The binder covers a surface of the RsbT co-antagonist protein RsbRD N-terminal domain-containing protein, from Desulfobacterales, that runs from a hydrophobic patch and its neighboring loop across helices rich in arginine. All structures and binding outcomes here are computed rather than measured, so they may be mistaken.

Target sequence: MPSNPMKLEDLLKQKASHIQKRWLDLIIDTYPADSQRFLREQKDRFANPVGTTLSRAVETLYHELLHGMDSEKVDSSLDEIVRIRAIQDFSPAGAMTFIFLLKKVLREELYQEIKESRAAWEELLELEGRVDEMALQGFDLYTNCRERVFELRAREAKNQVSRLLQKAGLLCEIPSWDSDRKKDDIVA

Starting minibinder, 67 residues: DGRSRRDAYVEFRLQIEALILWFLLVEDDDDADDEEQEYAERQAARLLRVYERRERDQRDRERRRRR

Computed backbone of the complex, before any changes:
Amino acid sequence: MPSNPMKLEDLLKQKASHIQKRWLDLIIDTYPADSQRFLREQKDRFANPVGTTLSRAVETLYHELLHGMDSEKVDSSLDEIVRIRAIQDFSPAGAMTFIFLLKKVLREELYQEIKESRAAWEELLELEGRVDEMALQGFDLYTNCRERVFELRAREAKNQVSRLLQKAGLLCEIPSWDSDRKKDDIVA
Amino acid sequence: DGRSRRDAYVEFRLQIEALILWFLLVEDDDDADDEEQEYAERQAARLLRVYERRERDQRDRERRRRR
């Protein structure tokens, strides 16, 4: 009896370009229709940095899924794609859905293998555990980025209030608010 | 014509989002020195302000069309 079945890892390396393209297409489908066209059609990386970021992250994350999940590379690639989606005001679920789309692609591409082999099914479950780990890291990164964006927004609102108060002070003939700066000749 | 205008708006929006991301990544980079991190924070804040003003203006323009 043959006792050396092909590992899913080897098949997934053979299918890498196809799976990455399918995954990227599904990610782009989560964007509004006018953004989808731009993300697909603009090939200049300086004109389309979001499309470049998505493509690079897909390639790196797929590679790390198969080659041992180097924490710095996974974190760096997740950081880029998850934070861009946080800046784009995706909900937490909307921002994270791209990771679970990979599980969909894997199951569809490996259907025959997992149907016919318990060992292949168990390999897929291990890969999906790694995808789940990426999703947990992504959720933390999303949350941290949203908190940071909120902090920057709160600072701008506070600065607007501060500027209005300074105008009111000038209308009330309050002495220059920078009087202490004249005593300190150092400009920040 | 109208498609060209929408494409330019989408292009600008996506480019500024990527610049905001870039500066936030520099701000969080433990290997960057303090001056780089402070500059990145200032640029992220400035670009976020531009982004939100543009998004607000776009929403106002769309509301006027629906009157």

The binder meets this surface with two helices. Each trial mutates the incumbent, the best design so far. Mutated residues always belong to the binder, and the residues they contact belong to the target.

## Trial 1

Q: On the first helix, V10 touches the target's D34, S35 and F38, while L14 touches F38, L39 and V50. What does V10->I + L14->F do?

A: Predicted binding is stronger, and this becomes the incumbent. I10 keeps D34 and F38, and F14 keeps leucine's partners. The larger side chains probably fill the hydrophobic patch better, though neither is tested alone.

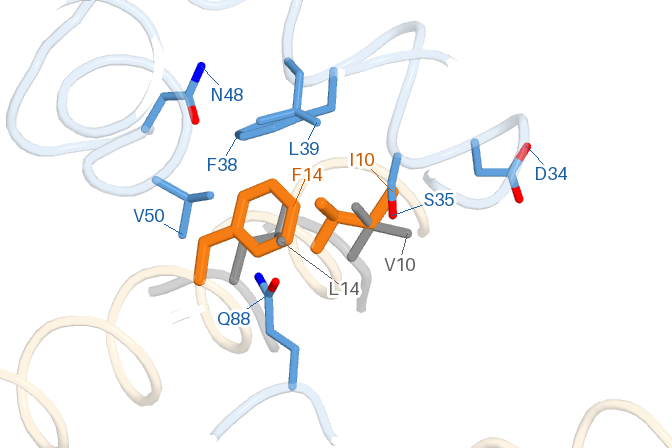
V10->I + L14->F near target F38, L39 and V50, with old side chains gray, new ones orange and target residues blue. In every panel, a dashed line is a polar contact in that particular model; the text goes by what most predictions agree on, which may be fewer bonds.

## Trial 2

Q: E11 rests against the target's F38 and A47, while E27 and E52 form salt bridges with R148 and R153. How does E11->P + E27->K + E52->T fare?

A: It scores far below the incumbent, and the binder cannot be placed reliably. Proline may distort the first helix, while lysine puts positive charge beside an arginine and threonine cannot form a salt bridge.

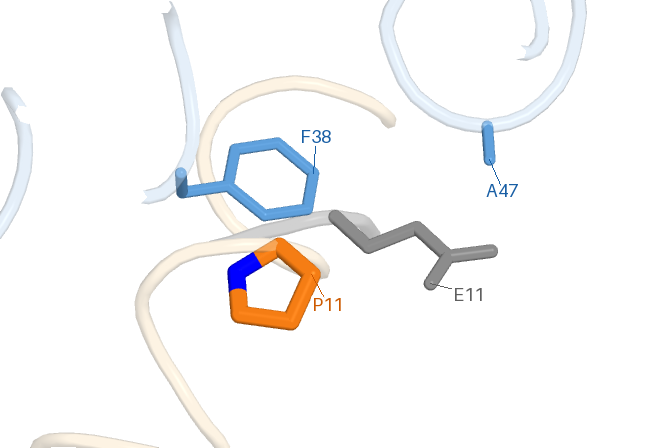
E11->P beside target F38 and A47.

## Trial 3

Q: D7 pairs with the target's R37 and touches F38; R49, on the second helix, pairs with E156. What follows from D7->N + R49->N?

A: Predicted binding is weaker. The neutral asparagines only graze F38 and E156, and losing the salt bridges is the likely cost.

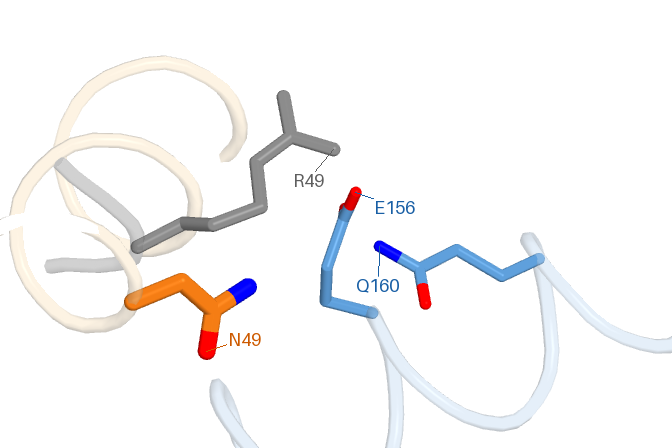
R49->N near target E156 and Q160.

## Trial 4

Q: E11 touches the target's F38 and A47, and second-helix E41 bridges to R148 and R155. What about E11->I + E41->H?

A: The variant scores below the incumbent. I11 keeps the same partners, while H41 touches L152 and hydrogen-bonds to R155. These contacts may not repay the lost charge pairs, although isoleucine could also contribute.

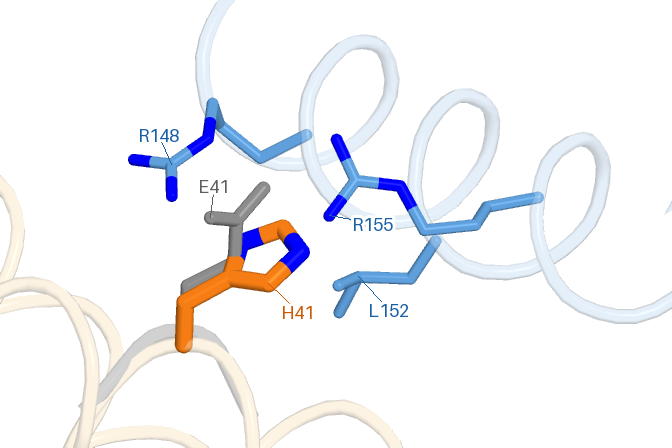
E41->H among target R148, L152 and R155.

## Trial 5

Q: Q15 hydrogen-bonds to the target's F46 backbone and touches P49, L24 touches I87, and R49 pairs with E156. What comes of Q15->V + L24->D + R49->Y?

A: Predicted binding is much weaker, with no dependable arrangement of the complex. Plausibly, aspartate is costly to bury near hydrophobic residues, while the other mutations remove a hydrogen bond and a salt bridge.

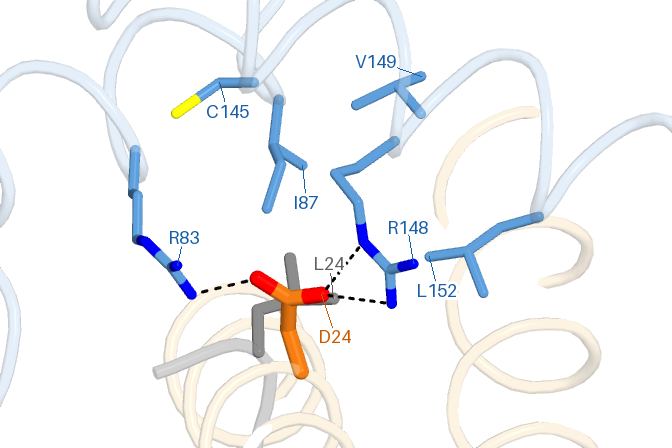
L24->D near target I87, V149 and L152.

## Trial 6

Q: L21 lies against the target's E80, R83 and I84, and E41 pairs with R148 and R155. How does L21->A + E41->S compare?

A: It scores above the incumbent and replaces it. A21 still touches R83 and I84, S41 hydrogen-bonds to R148, and binder Y51 gains contact with I87 as binder E17 and L24 loosen theirs. Smaller side chains may let the helices settle differently, outweighing the lost salt bridges.

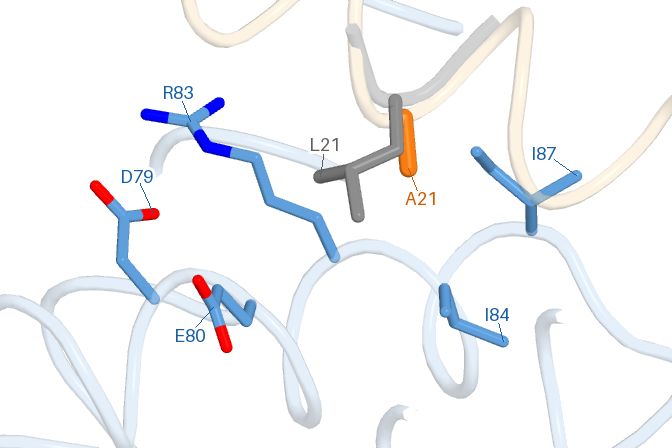
L21->A beside target E80, R83 and I84.

## Trial 7

Q: D7 pairs with the target's R37, while L24 now sits loosely among R83, I87, C145, R148, V149 and L152. What happens with D7->N + L24->A?

A: Predicted binding is far weaker. N7 loses the salt bridge, A24 merely brushes R83, and binder S41 loses its bond to R148. Leucine may fill useful space despite its light contacts, but its share of the loss is not isolated.

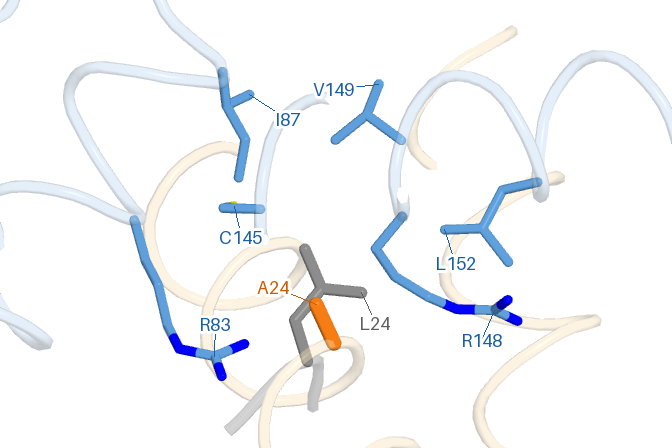
L24->A among target R83, I87 and L152.

## Trial 8

Q: R13 hydrogen-bonds to the target's S35, and F14 lies on F38, L39 and V50. Where does R13->N + F14->I land?

A: It scores below the incumbent. N13 has no lasting contact, while I14 keeps phenylalanine's partners. The missing hydrogen bond, a poorer fit by the smaller branched side chain, or both could be responsible.

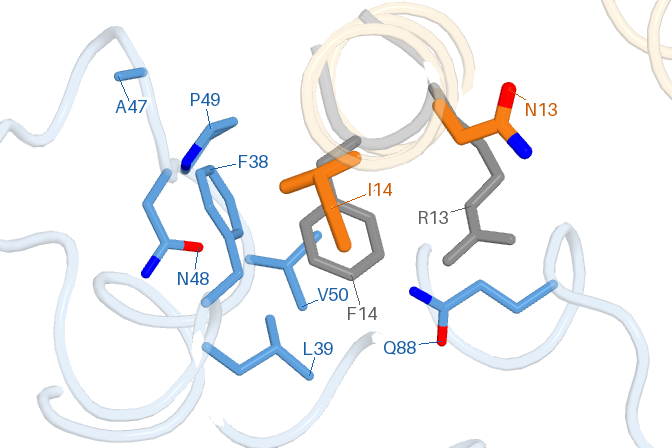
R13->N + F14->I near target F38, L39 and V50.

## Trial 9

Q: E11 touches the target's F38 and A47, next to F14 on the hydrophobic patch. What is the effect of E11->D + F14->N?

A: Predicted binding is weaker. D11 loses A47, and N14 loses L39 but hydrogen-bonds to N48 and the V50 backbone. New polar bonds probably cannot replace the burial of an aromatic ring here.

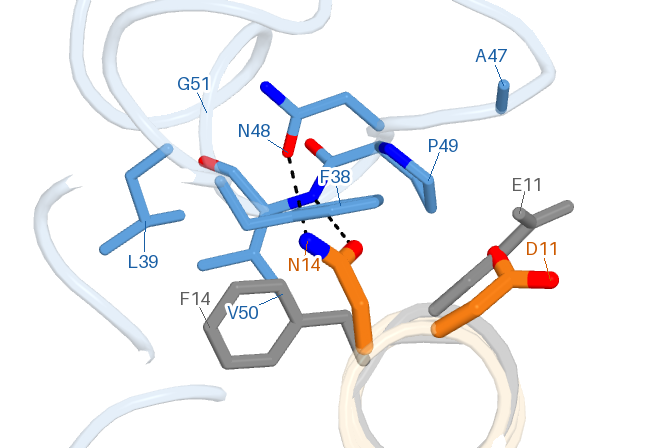
E11->D + F14->N near target F38, N48 and V50.

## Trial 10

Q: I20 touches the target's I87, and L24 lightly meets I87 and its surroundings. How does I20->T + L24->F do?

A: The pair scores below the incumbent. T20 keeps I87, and F24 presses against I87, C145, R148, V149 and L152, but binder S41 loses its bond to R148. The ring may crowd the site, or polar threonine may suit I87 poorly.

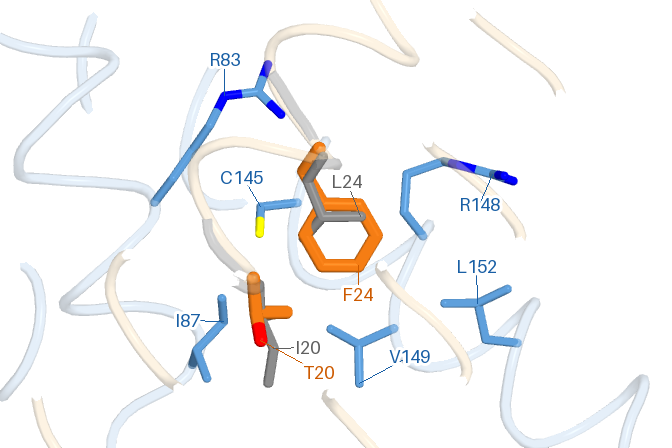
I20->T + L24->F near target I87, C145 and R148.

## Trial 11

Q: Q15 hydrogen-bonds to the target's F46 backbone, and S41 to R148. What does Q15->H + S41->E bring?

A: Weaker predicted binding. H15 keeps the backbone bond and adds contact with A47, while E41 restores the salt bridges to R148 and R155. The contacts do not explain the decline.

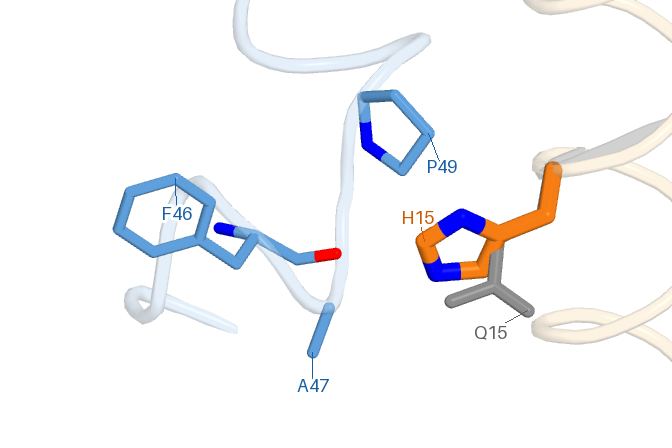
Q15->H beside target F46, A47 and P49.

## Trial 12

Q: E11 touches the target's F38 and A47, L25 touches R83, and E52 pairs with R153. What results from E11->Q + L25->A + E52->D?

A: Predicted binding is stronger, and all three mutations pass into the incumbent. Each position keeps its partners, and binder L48 gains contact with R153. Shorter side chains at 25 and 52 may allow a closer fit, but no single mutation can be credited.

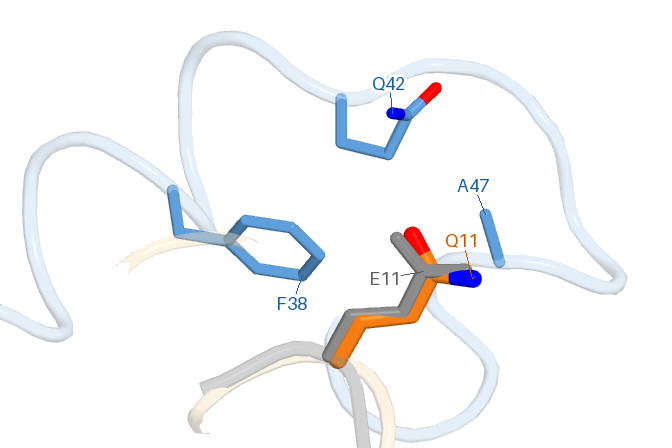
E11->Q near target F38, Q42 and A47.

## Trial 13

Q: Q11 touches the target's F38 and A47, and second-helix A45 grazes L152. How does Q11->E + A45->R fare?

A: It scores about level with the incumbent, which stays. E11 keeps both contacts. R45 meets L152 and pairs with D178, but repulsion from nearby R155 may cancel the benefit.

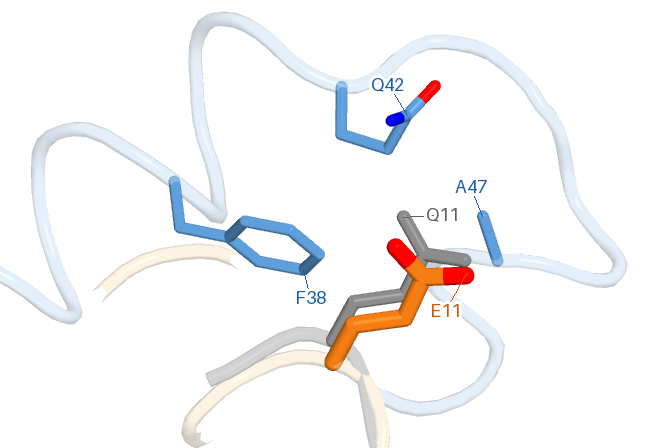
Q11->E beside target F38, Q42 and A47.

## Trial 14

Q: Starting again from Q11 against the target's F38 and A47, and A45 near L152, what does Q11->K + A45->S do?

A: Predicted binding is essentially unchanged, and neither mutation is kept. K11 holds the same partners and S45 still only skims L152. Position 11 seems to use the length of its side chain more than its charge.

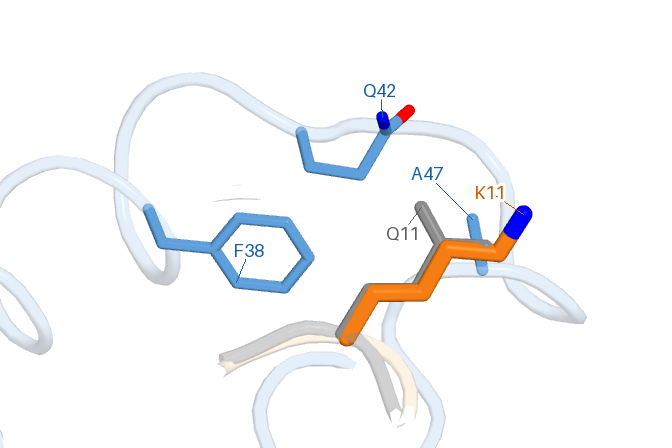
Q11->K near target F38, Q42 and A47.

## Trial 15

Q: R6 forms a salt bridge with the target's D34, while terminal R67 has no regular partner. What about R6->E + R67->Q?

A: The variant scores about the same, so the incumbent stands. E6 sits near like-charged D34 but pairs with R37, apparently trading one salt bridge for another. Q67 remains unengaged.

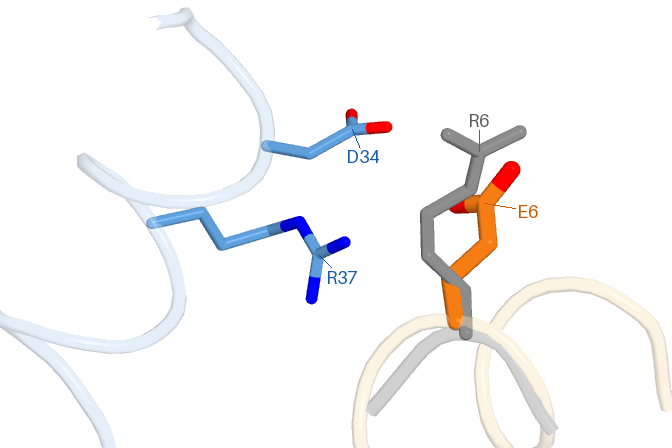
R6->E beside target D34 and R37.

## Trial 16

Q: L24 sits loosely near the target's I87, E27 pairs with R148, and A45 grazes L152. What follows from L24->I + E27->I + A45->R?

A: Predicted binding holds steady, and the incumbent remains. Both isoleucines touch R148 and L152, R45 pairs with E156, and binder D28 gains a salt bridge to R148. These gains may simply offset the bonds to R148 lost from binder positions 27 and 41.

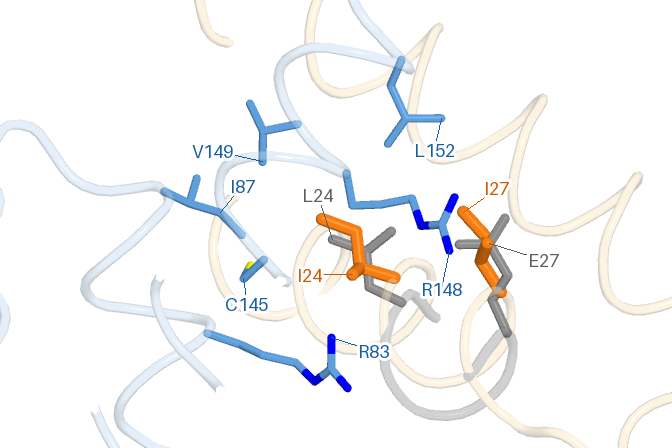
L24->I + E27->I near target R83, R148 and L152.

## Trial 17

Q: I10 touches the target's D34 and F38, and R49 pairs with E156. How does I10->T + R49->V compare?

A: It scores roughly even with the incumbent and is not adopted. T10 keeps F38, and V49 touches E156 without a salt bridge, which suggests that this charge pair is dispensable.

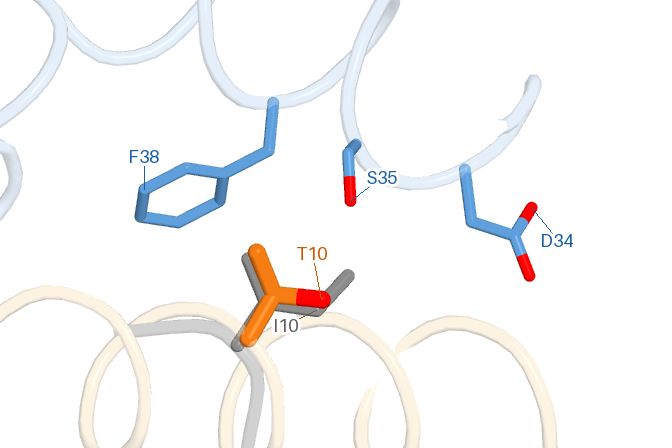
I10->T near target D34, S35 and F38.

## The resulting design

The best design comes from trial 12 and scores far above the start. It carries V10->I + E11->Q + L14->F + L21->A + L25->A + E41->S + E52->D, and its interface is predicted with confidence.

Final sequence: DGRSRRDAYIQFRFQIEALIAWFLAVEDDDDADDEEQEYASRQAARLLRVYDRRERDQRDRERRRRR

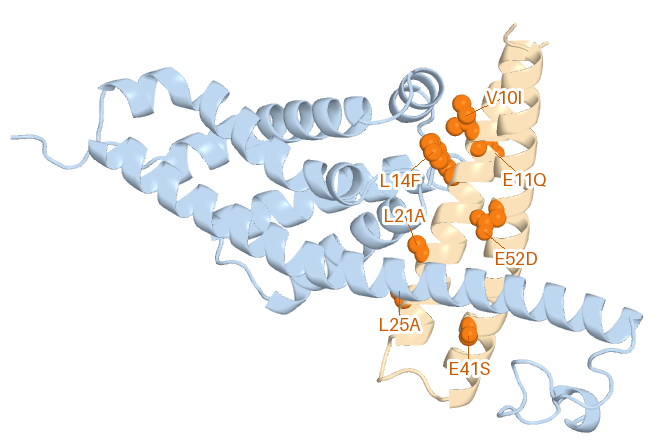
The final complex, with the target pale blue, the binder pale orange and side chains that differ from the start as orange spheres.

On the binder's first helix, the predictions favor an aromatic residue at 14 against the target's F38, L39 and V50. Around it they favor an acid at 7 for R37, arginine at 13 for S35, and glutamine at 15 for the F46 backbone. Farther along, they prefer medium-sized hydrophobic side chains at 20 and 24 near target I87, and small ones at 21 and 25 against R83.

On the second helix, the favored design has serine at 41 for target R148, leucine at 48 against V149 and L152, and a short acid at 52 for R153. Binder positions 6, 10, 45 and 49 appear to tolerate some change, as does the charge at 11.

Because mutations come in groups, these preferences are inferences. The predictions argue against proline within the first helix, a charged, tiny or bulky residue at 24, a small polar one at 14, and neutralizing the binder's D7.